# Reading substitutions in a minibinder against a Prunus Copia-like protein

The target is a retrotransposon Copia-like N-terminal domain-containing protein from Prunus, possibly just one domain of it. The binding site is mostly helical, with some loop, and mixes hydrophobic side chains with polar and charged ones. The binder is a 66-residue minibinder.

Target sequence: MGEKVESTTTVTNATTTIISESEANPNMKLCSVLLTGFNYIPWSRAVTLALGGKSKLEYINGKIPAPDDGDPKFEEWLSKDQLVMSWILNSMGPQVAKMFSYSDSSQNLWESLKEMYEQQDNAARIFELKREIAEA

Starting binder: SDAEIIYLPLLFNIKKGKSFDAIKDKLRELLREFPGVDRVDVRIFLDILSDNFTEEQMRELEDIVN

Predicted complex (target, then binder):
Amino acid sequence: MGEKVESTTTVTNATTTIISESEANPNMKLCSVLLTGFNYIPWSRAVTLALGGKSKLEYINGKIPAPDDGDPKFEEWLSKDQLVMSWILNSMGPQVAKMFSYSDSSQNLWESLKEMYEQQDNAARIFELKREIAEA
Amino acid sequence: SDAEIIYLPLLFNIKKGKSFDAIKDKLRELLREFPGVDRVDVRIFLDILSDNFTEEQMRELEDIVN
């Protein structure tokens, strides 16, 4: 009745190696659908859930602000913040990602996205109306 | 519409407080990068952004699209 940790040792194959790399993988996407022009609402909810599941939500909600530059914890914080930022950027279409690739922090990135997209639903409807008038 | 590829970066630069000259330069850059974009659609998006500009500024932007 060998119920010891033999099943944990079988996790050391190729799958286990992938798990180790994905924990620090800056190329990971948080959402299967990329942020484009007009899908912010469902995209942002999916990304928020993904960050919550990775215990990284505090990097976008203001609960873990940058330490002072002289604080010994600054480099550790920056490393984690840059990882979160890369995940968010990789969840964007390339043109949107270009606009935000020089953000100073995950919180600033997230706040800039919210600010930009608050007016987007109205713009999409106005565009479609104006386009229909132009075609008539 | 593919023209949102022009609209979103312009809106972003407007919200960042970039100068009108910088906005014009960005529009020129985007039109060079995406020459196949429907110019009618771009003009519609400029009209949507028009509250951000004077009539003279809008005329200059429209001239760049033409």

Nothing here comes from experiment: structures and binding effects alike are computational predictions.

At the start, the binder's first helix lies against target F38, Q95, M99, F100 and M116, while its third helix meets target F38, I126, F127, K130 and R131. Each round makes one or more substitutions in the running best and compares the variant with it.

## Round 1: S1->L

As far as binding goes, S1->L is predicted to be detrimental. Binder S1, in a loop at the start of the chain, rests against target F127. Leucine might seem a natural partner for that ring, but the variant has no reliable modelled pose, so contacts cannot explain the loss. The starting design stays.

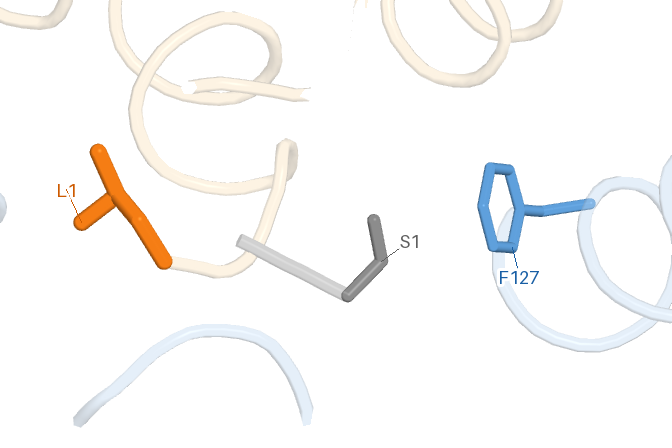
S1->L near target F127, with the variant laid onto the earlier pose, the old side chain gray, the new one orange and target residues blue. The close-ups each come from a single predicted structure, whose polar contacts are dashed; only those that persist from model to model count as bonds in the text.

## Round 2: F12->M + F34->N

This pair is predicted to harm binding. Binder F12, in the first helix, sits against target M99, F100 and M116, and binder F34, in a loop, touches target Q95. Two aromatic rings give way to a flexible chain and a small amide, and the variant cannot be placed with confidence. Neither substitution can be blamed alone, and both are dropped.

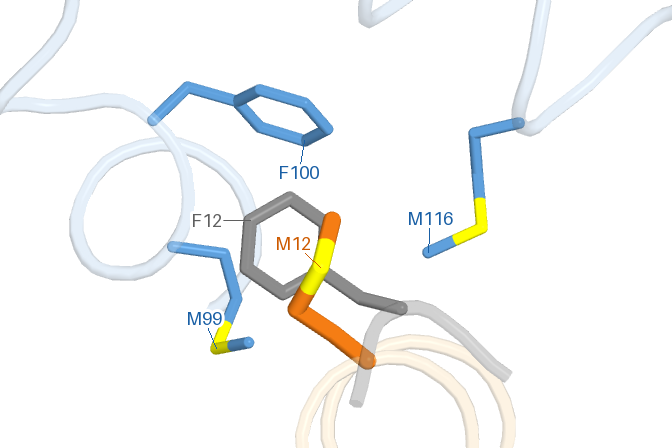
F12->M beside target M99, F100 and M116.

## Round 3: F12->Y

Introduced into the starting binder, F12->Y is a predicted setback. Tyrosine keeps the ring but adds a hydroxyl, which may be awkward among the nonpolar target residues M99, F100 and M116. With no dependable pose, that is only a guess about this background. The starting design remains the running best.

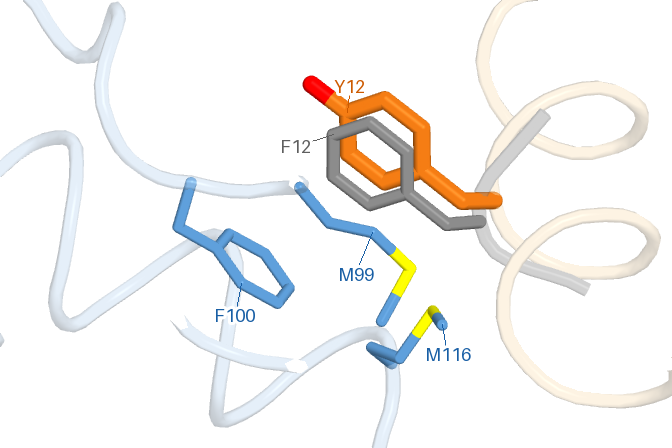
F12->Y beside target M99, F100 and M116.

## Round 4: E4->D + F45->Y

The computed verdict on this variant is strongly detrimental. Binder E4, in the first helix, and F45, in the third, both lean on target F38, and F45 also meets target F127. Aspartate shortens one side chain while tyrosine makes the other more polar. No trustworthy pose emerges to separate their effects, and neither is kept.

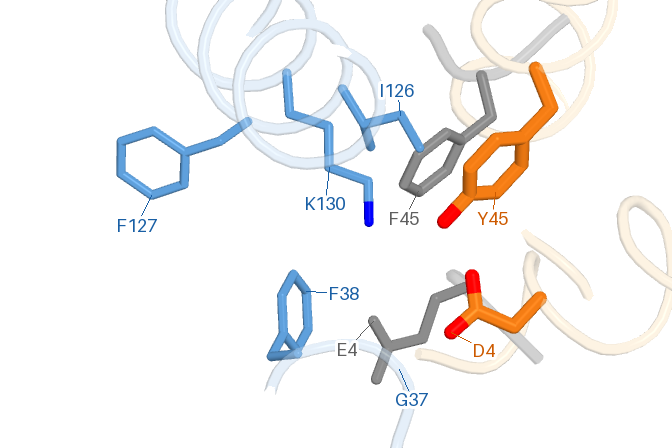
F45->Y + E4->D, with target G37, F38, I126, F127 and K130.

## Round 5: L8->F

L8->F is predicted to be strongly stabilizing for binding. In the first helix, leucine touches target M99 and M116. Phenylalanine keeps M116, leaves M99, and reaches target G37, F38, Y117 and Q120. The broad, flat ring probably fills the space between the target's loop and helix better than leucine can. Elsewhere, binder D38 gains a salt bridge with target R131. This variant becomes the running best.

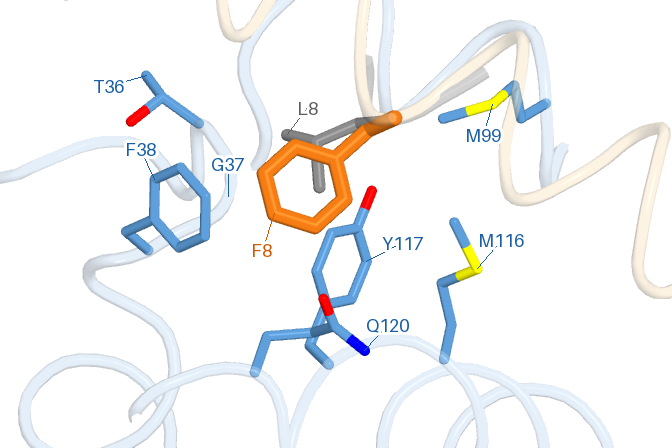
L8->F among target G37, F38, M99, M116, Y117 and Q120.

## Round 6: F34->N

As far as predicted binding goes, F34->N is neutral. The loop phenylalanine lies against target Q95, whereas asparagine only grazes it, and binder L11 loses contact with target Q120. The ring at position 34 thus seems dispensable in this background. With no gain, the running best is unchanged.

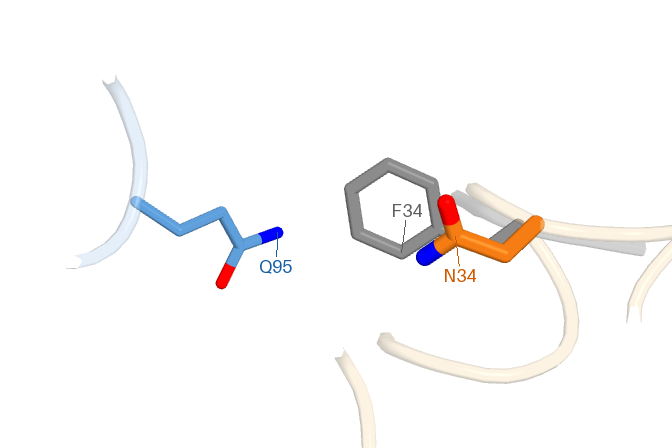
F34->N beside target Q95.

## Round 7: Y7->H + P9->S

For modelled binding, this pair is very harmful. Both positions lie in the first helix. Histidine keeps Y7's contact with target F38 and a hydrogen bond to target Q120, but no longer packs against Q120. Serine hardly reaches target M99, where proline sits snugly, and binder S1 leaves target F127. Reduced nonpolar contact is a plausible cause, though the blame cannot be divided. Both are discarded.

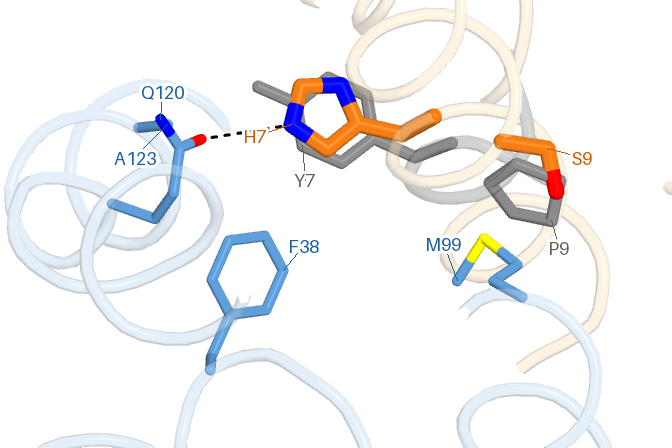
Y7->H + P9->S, with target F38, M99, Q120 and A123.

## Round 8: K15->R

In this binder, K15->R is a predicted setback. Lysine, in the first helix, only brushes target E115 and M116, while arginine hydrogen-bonds to the backbone of both. Binder L11, however, loses contact with target Q120. The contacts do not clearly explain the decline: added hydrogen bonds are no guarantee of a better design. The running best keeps lysine.

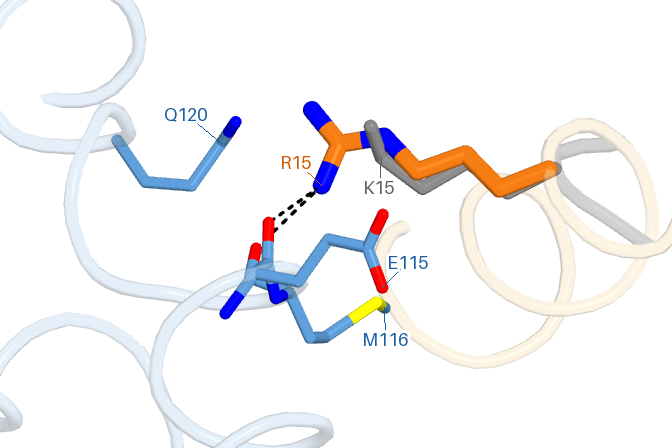
K15->R near target E115, M116 and Q120.

## Round 9: L11->I + D41->E

The predicted verdict here is a large loss. In the first helix, isoleucine retains L11's contact with target M116 but not with Q120. In the third, glutamate retains D41's contact with target F127 and its salt bridge to target R131, but stops packing against R131. Binder D38 loses its own bridge to R131, while Y7 gains target A123. Shape may matter even where charge and hydrophobicity are conserved, but neither substitution is isolated. Neither is kept.

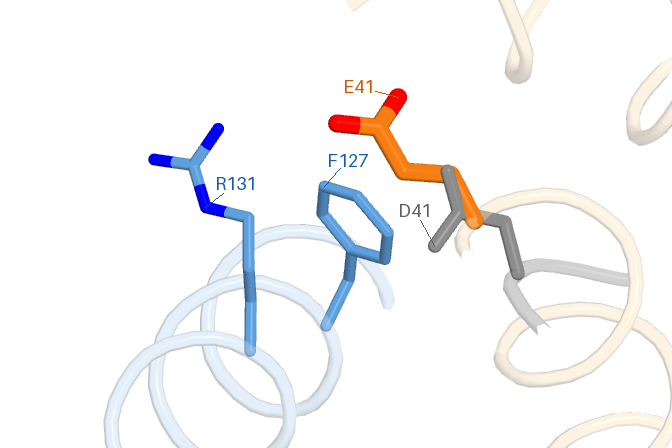
D41->E beside target F127 and R131.

## Round 10: D41->L

D41->L is computed to be strongly destabilizing for binding. Leucine still lies against target F127 and R131 but cannot form a salt bridge. Binder D38's bridge to R131 also disappears, as does S1's contact with F127. The likely lesson is that R131 needs an acidic partner, which nonpolar contact cannot replace. Aspartate stays.

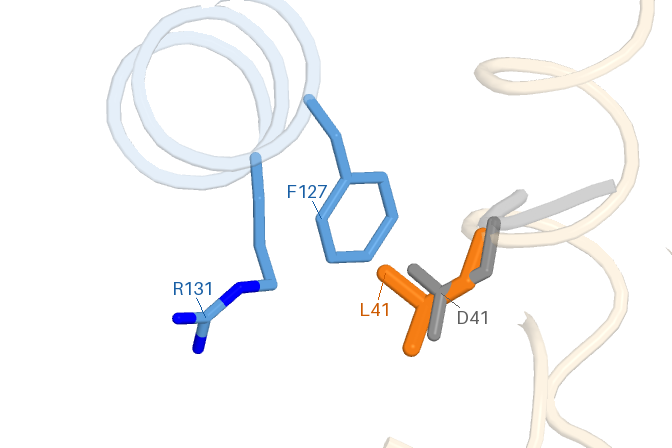
D41->L beside target F127 and R131.

## Round 11: F12->P

For binding the target, F12->P is expected to be highly detrimental. Proline touches target E115 and M116, giving up the ring's contacts with M99 and F100. Binder L11 leaves target M116 and Q120, and Y7 loses its hydrogen bond to Q120, although I5 gains target V96 and M99 and Y7 gains A123. Proline lacks a backbone amide hydrogen and may distort the first helix here, besides removing a large side chain. It is not kept.

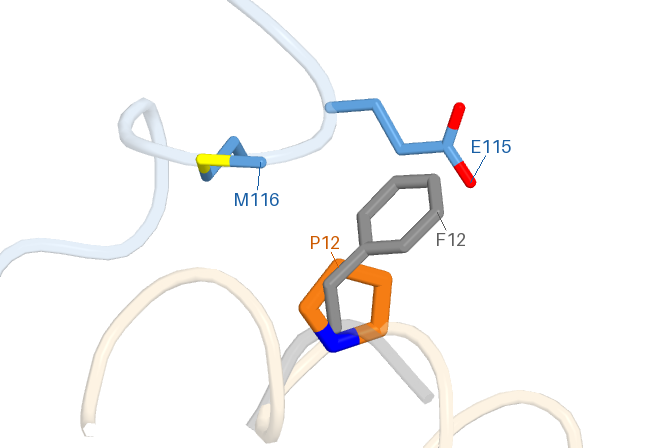
F12->P near target E115 and M116, with the old binder laid onto the new pose.

## Round 12: F8->Y + E33->H

This pair is predicted to do major harm to binding. Tyrosine keeps all of F8's target neighbours and adds a hydrogen bond to Q120, and binder Y7 gains target A123. In the second helix, E33 only skims target Q95, and histidine makes no lasting contact. The contacts do not explain so large a drop. Burying a hydroxyl or removing a negative charge could each be costly, and both substitutions are dropped.

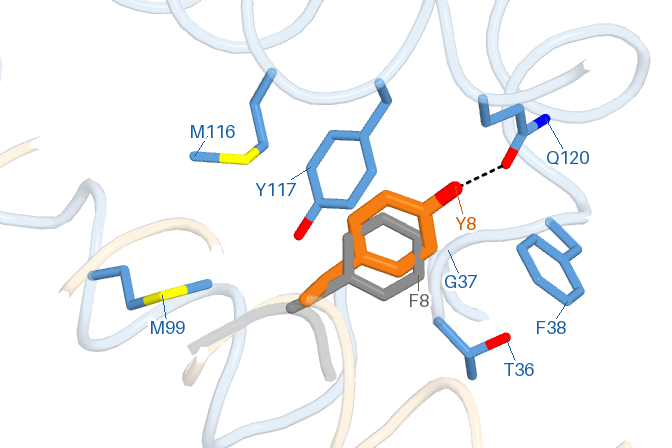
F8->Y among target G37, F38, M116, Y117 and Q120.

## Round 13: F8->I

Introduced alone, F8->I is a severe predicted setback. Isoleucine touches target G37, F38 and Y117 but loses M116 and Q120. Binder I5 leaves target Q95, and new contacts from binder E4, Y7 and L30 to target G37, A123 and Q95, respectively, do not compensate. Like leucine, isoleucine seems too small to span this pocket. Phenylalanine stays.

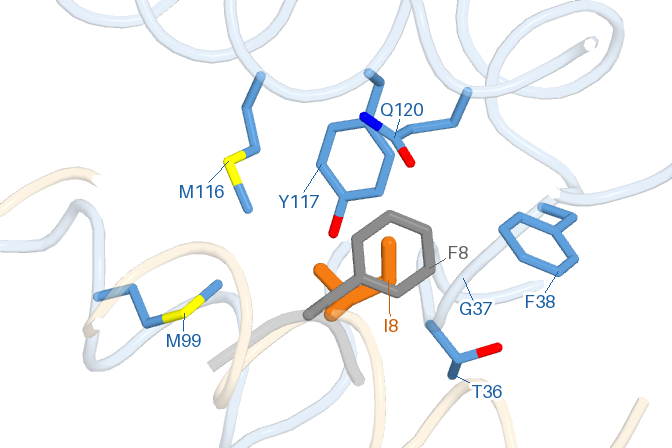
F8->I among target G37, F38, M116, Y117 and Q120.

## Round 14: F12->Y + K15->R

The computed verdict on this pair is beneficial. Y12 leaves target M99 and F100, stays on M116, and both touches and hydrogen-bonds to E115. Where lysine only brushes target E115 and M116, R15 lies along target Q119 and hydrogen-bonds to its side chain and backbone. Binder I5 gains target V96 and M99, and Y7 gains A123, while Y7's hydrogen bond to Q120 and L11's contacts with M116 and Q120 vanish.

Those surrounding shifts also accompany F12->P, so the new polar contacts are the likelier source of the gain. Each substitution fares worse alone, although F12->Y is tried singly only before F8 is present. The benefit may therefore depend on the pairing, and on F8 too. This variant becomes the running best.

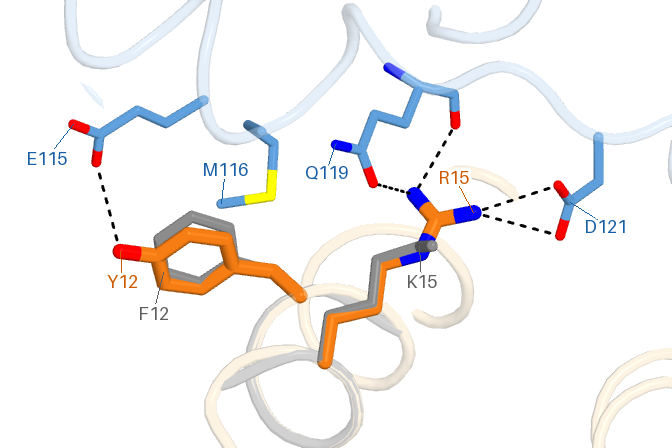
F12->Y + K15->R near target E115, M116, Q119 and D121, with the old binder laid onto the new pose.

## Round 15: I44->F + I48->F

This pair is predicted to be destabilizing for binding. In the third helix, I44 contacts target F127, K130 and R131, and I48 contacts I126, F127 and K130. F44 retains only K130, and F48 only I126. Binder D41 also leaves F127 and D47 loses its salt bridge to K130, though E4 gains a hydrogen bond to the backbone of target G37. Together, the rings are probably too bulky to let this helix sit closely. Both isoleucines stay.

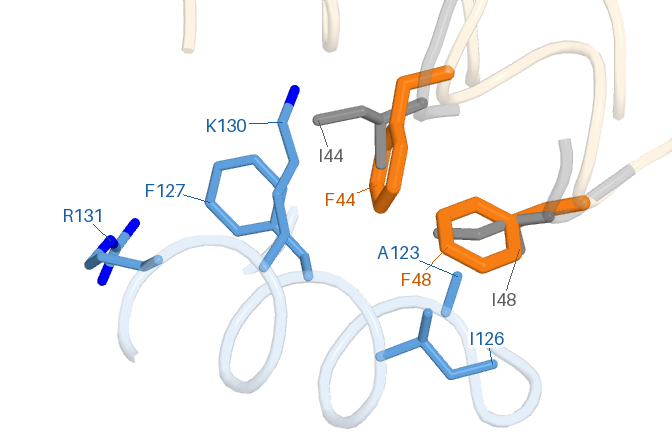
I48->F + I44->F, with target A123, I126, F127, K130 and R131.

## Round 16: N13->Y

As far as binding goes, N13->Y is predicted to be beneficial. Neither asparagine nor tyrosine at this first-helix position makes persistent contact with the target. Elsewhere, binder E33 gains a backbone hydrogen bond to target K98, and R15 loses its bond to the side chain of target Q119. Direct contacts do not explain the gain, which may come through the binder's own fold. This variant becomes the running best.

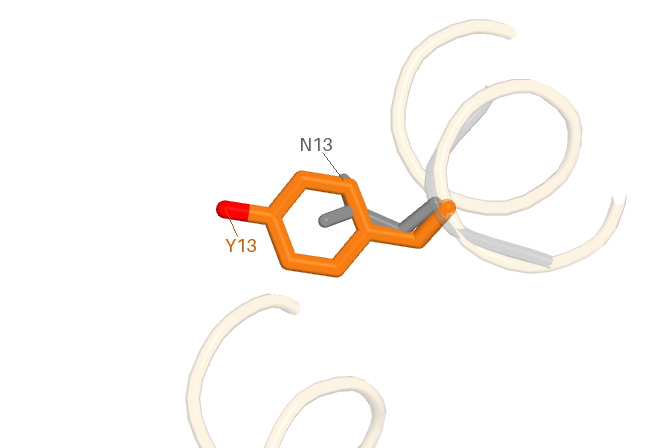
N13->Y, with no target residue close enough to be drawn.

## Round 17: E4->N + I44->T

For predicted binding, this pair is very harmful. Binder E4 rests on target F38 and hydrogen-bonds to its backbone, while I44 lies against target F127, K130 and R131. Asparagine is shorter and uncharged, and threonine is smaller and more polar, so both helices may lose their footing. No credible pose is available to tell which matters more, and neither is kept.

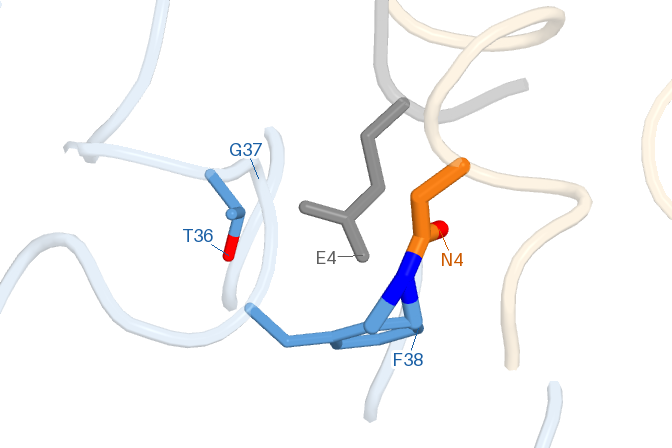
E4->N near target T36, G37 and F38.

## The resulting design

The overall best is the round 16 design, carrying L8->F + F12->Y + N13->Y + K15->R. It is predicted to bind far better than the starting design, and its interface is modelled with confidence.

Final binder: SDAEIIYFPLLYYIRKGKSFDAIKDKLRELLREFPGVDRVDVRIFLDILSDNFTEEQMRELEDIVN

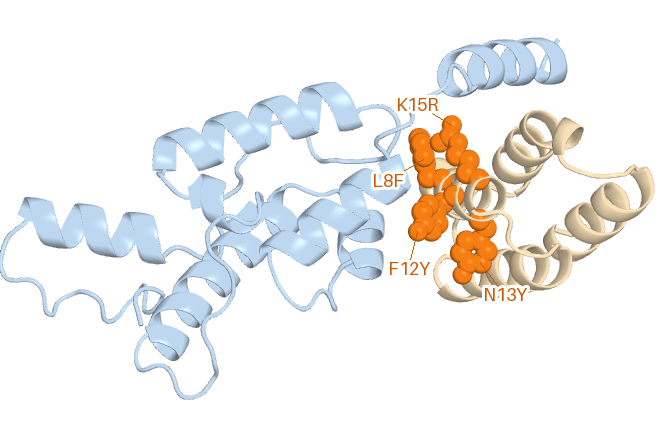
The whole final complex, with the target pale blue, the binder pale orange and side chains that differ from the start as orange spheres.

## What this target wants from a binder

The predictions most clearly favor phenylalanine at binder position 8, spanning target G37, F38, M116, Y117 and Q120; leucine and isoleucine both do much worse. Around it, binder E4 and Y7 meet target F38, while I5 and P9 cover target M99. With F8 in place, the predictions favor Y12 and R15 together, offering hydrogen bonds to target E115 and Q119. Y13 also helps, apparently indirectly.

On the third helix, they favor an acidic side chain at position 41, facing target R131, with aspartate the best supported. They also favor keeping compact hydrophobic residues at 44 and 48 against target F127. Binder F45 lies on target F38 and F127, and D47 and E33 pair with target K130 and K98, though none is changed on its own.

The predictions argue against proline at 12, leucine at 1 or 41, and aromatic rings at both 44 and 48. They also caution against judging a substitution by its hydrogen bonds alone, since the same side chain can fare differently when its neighbours change.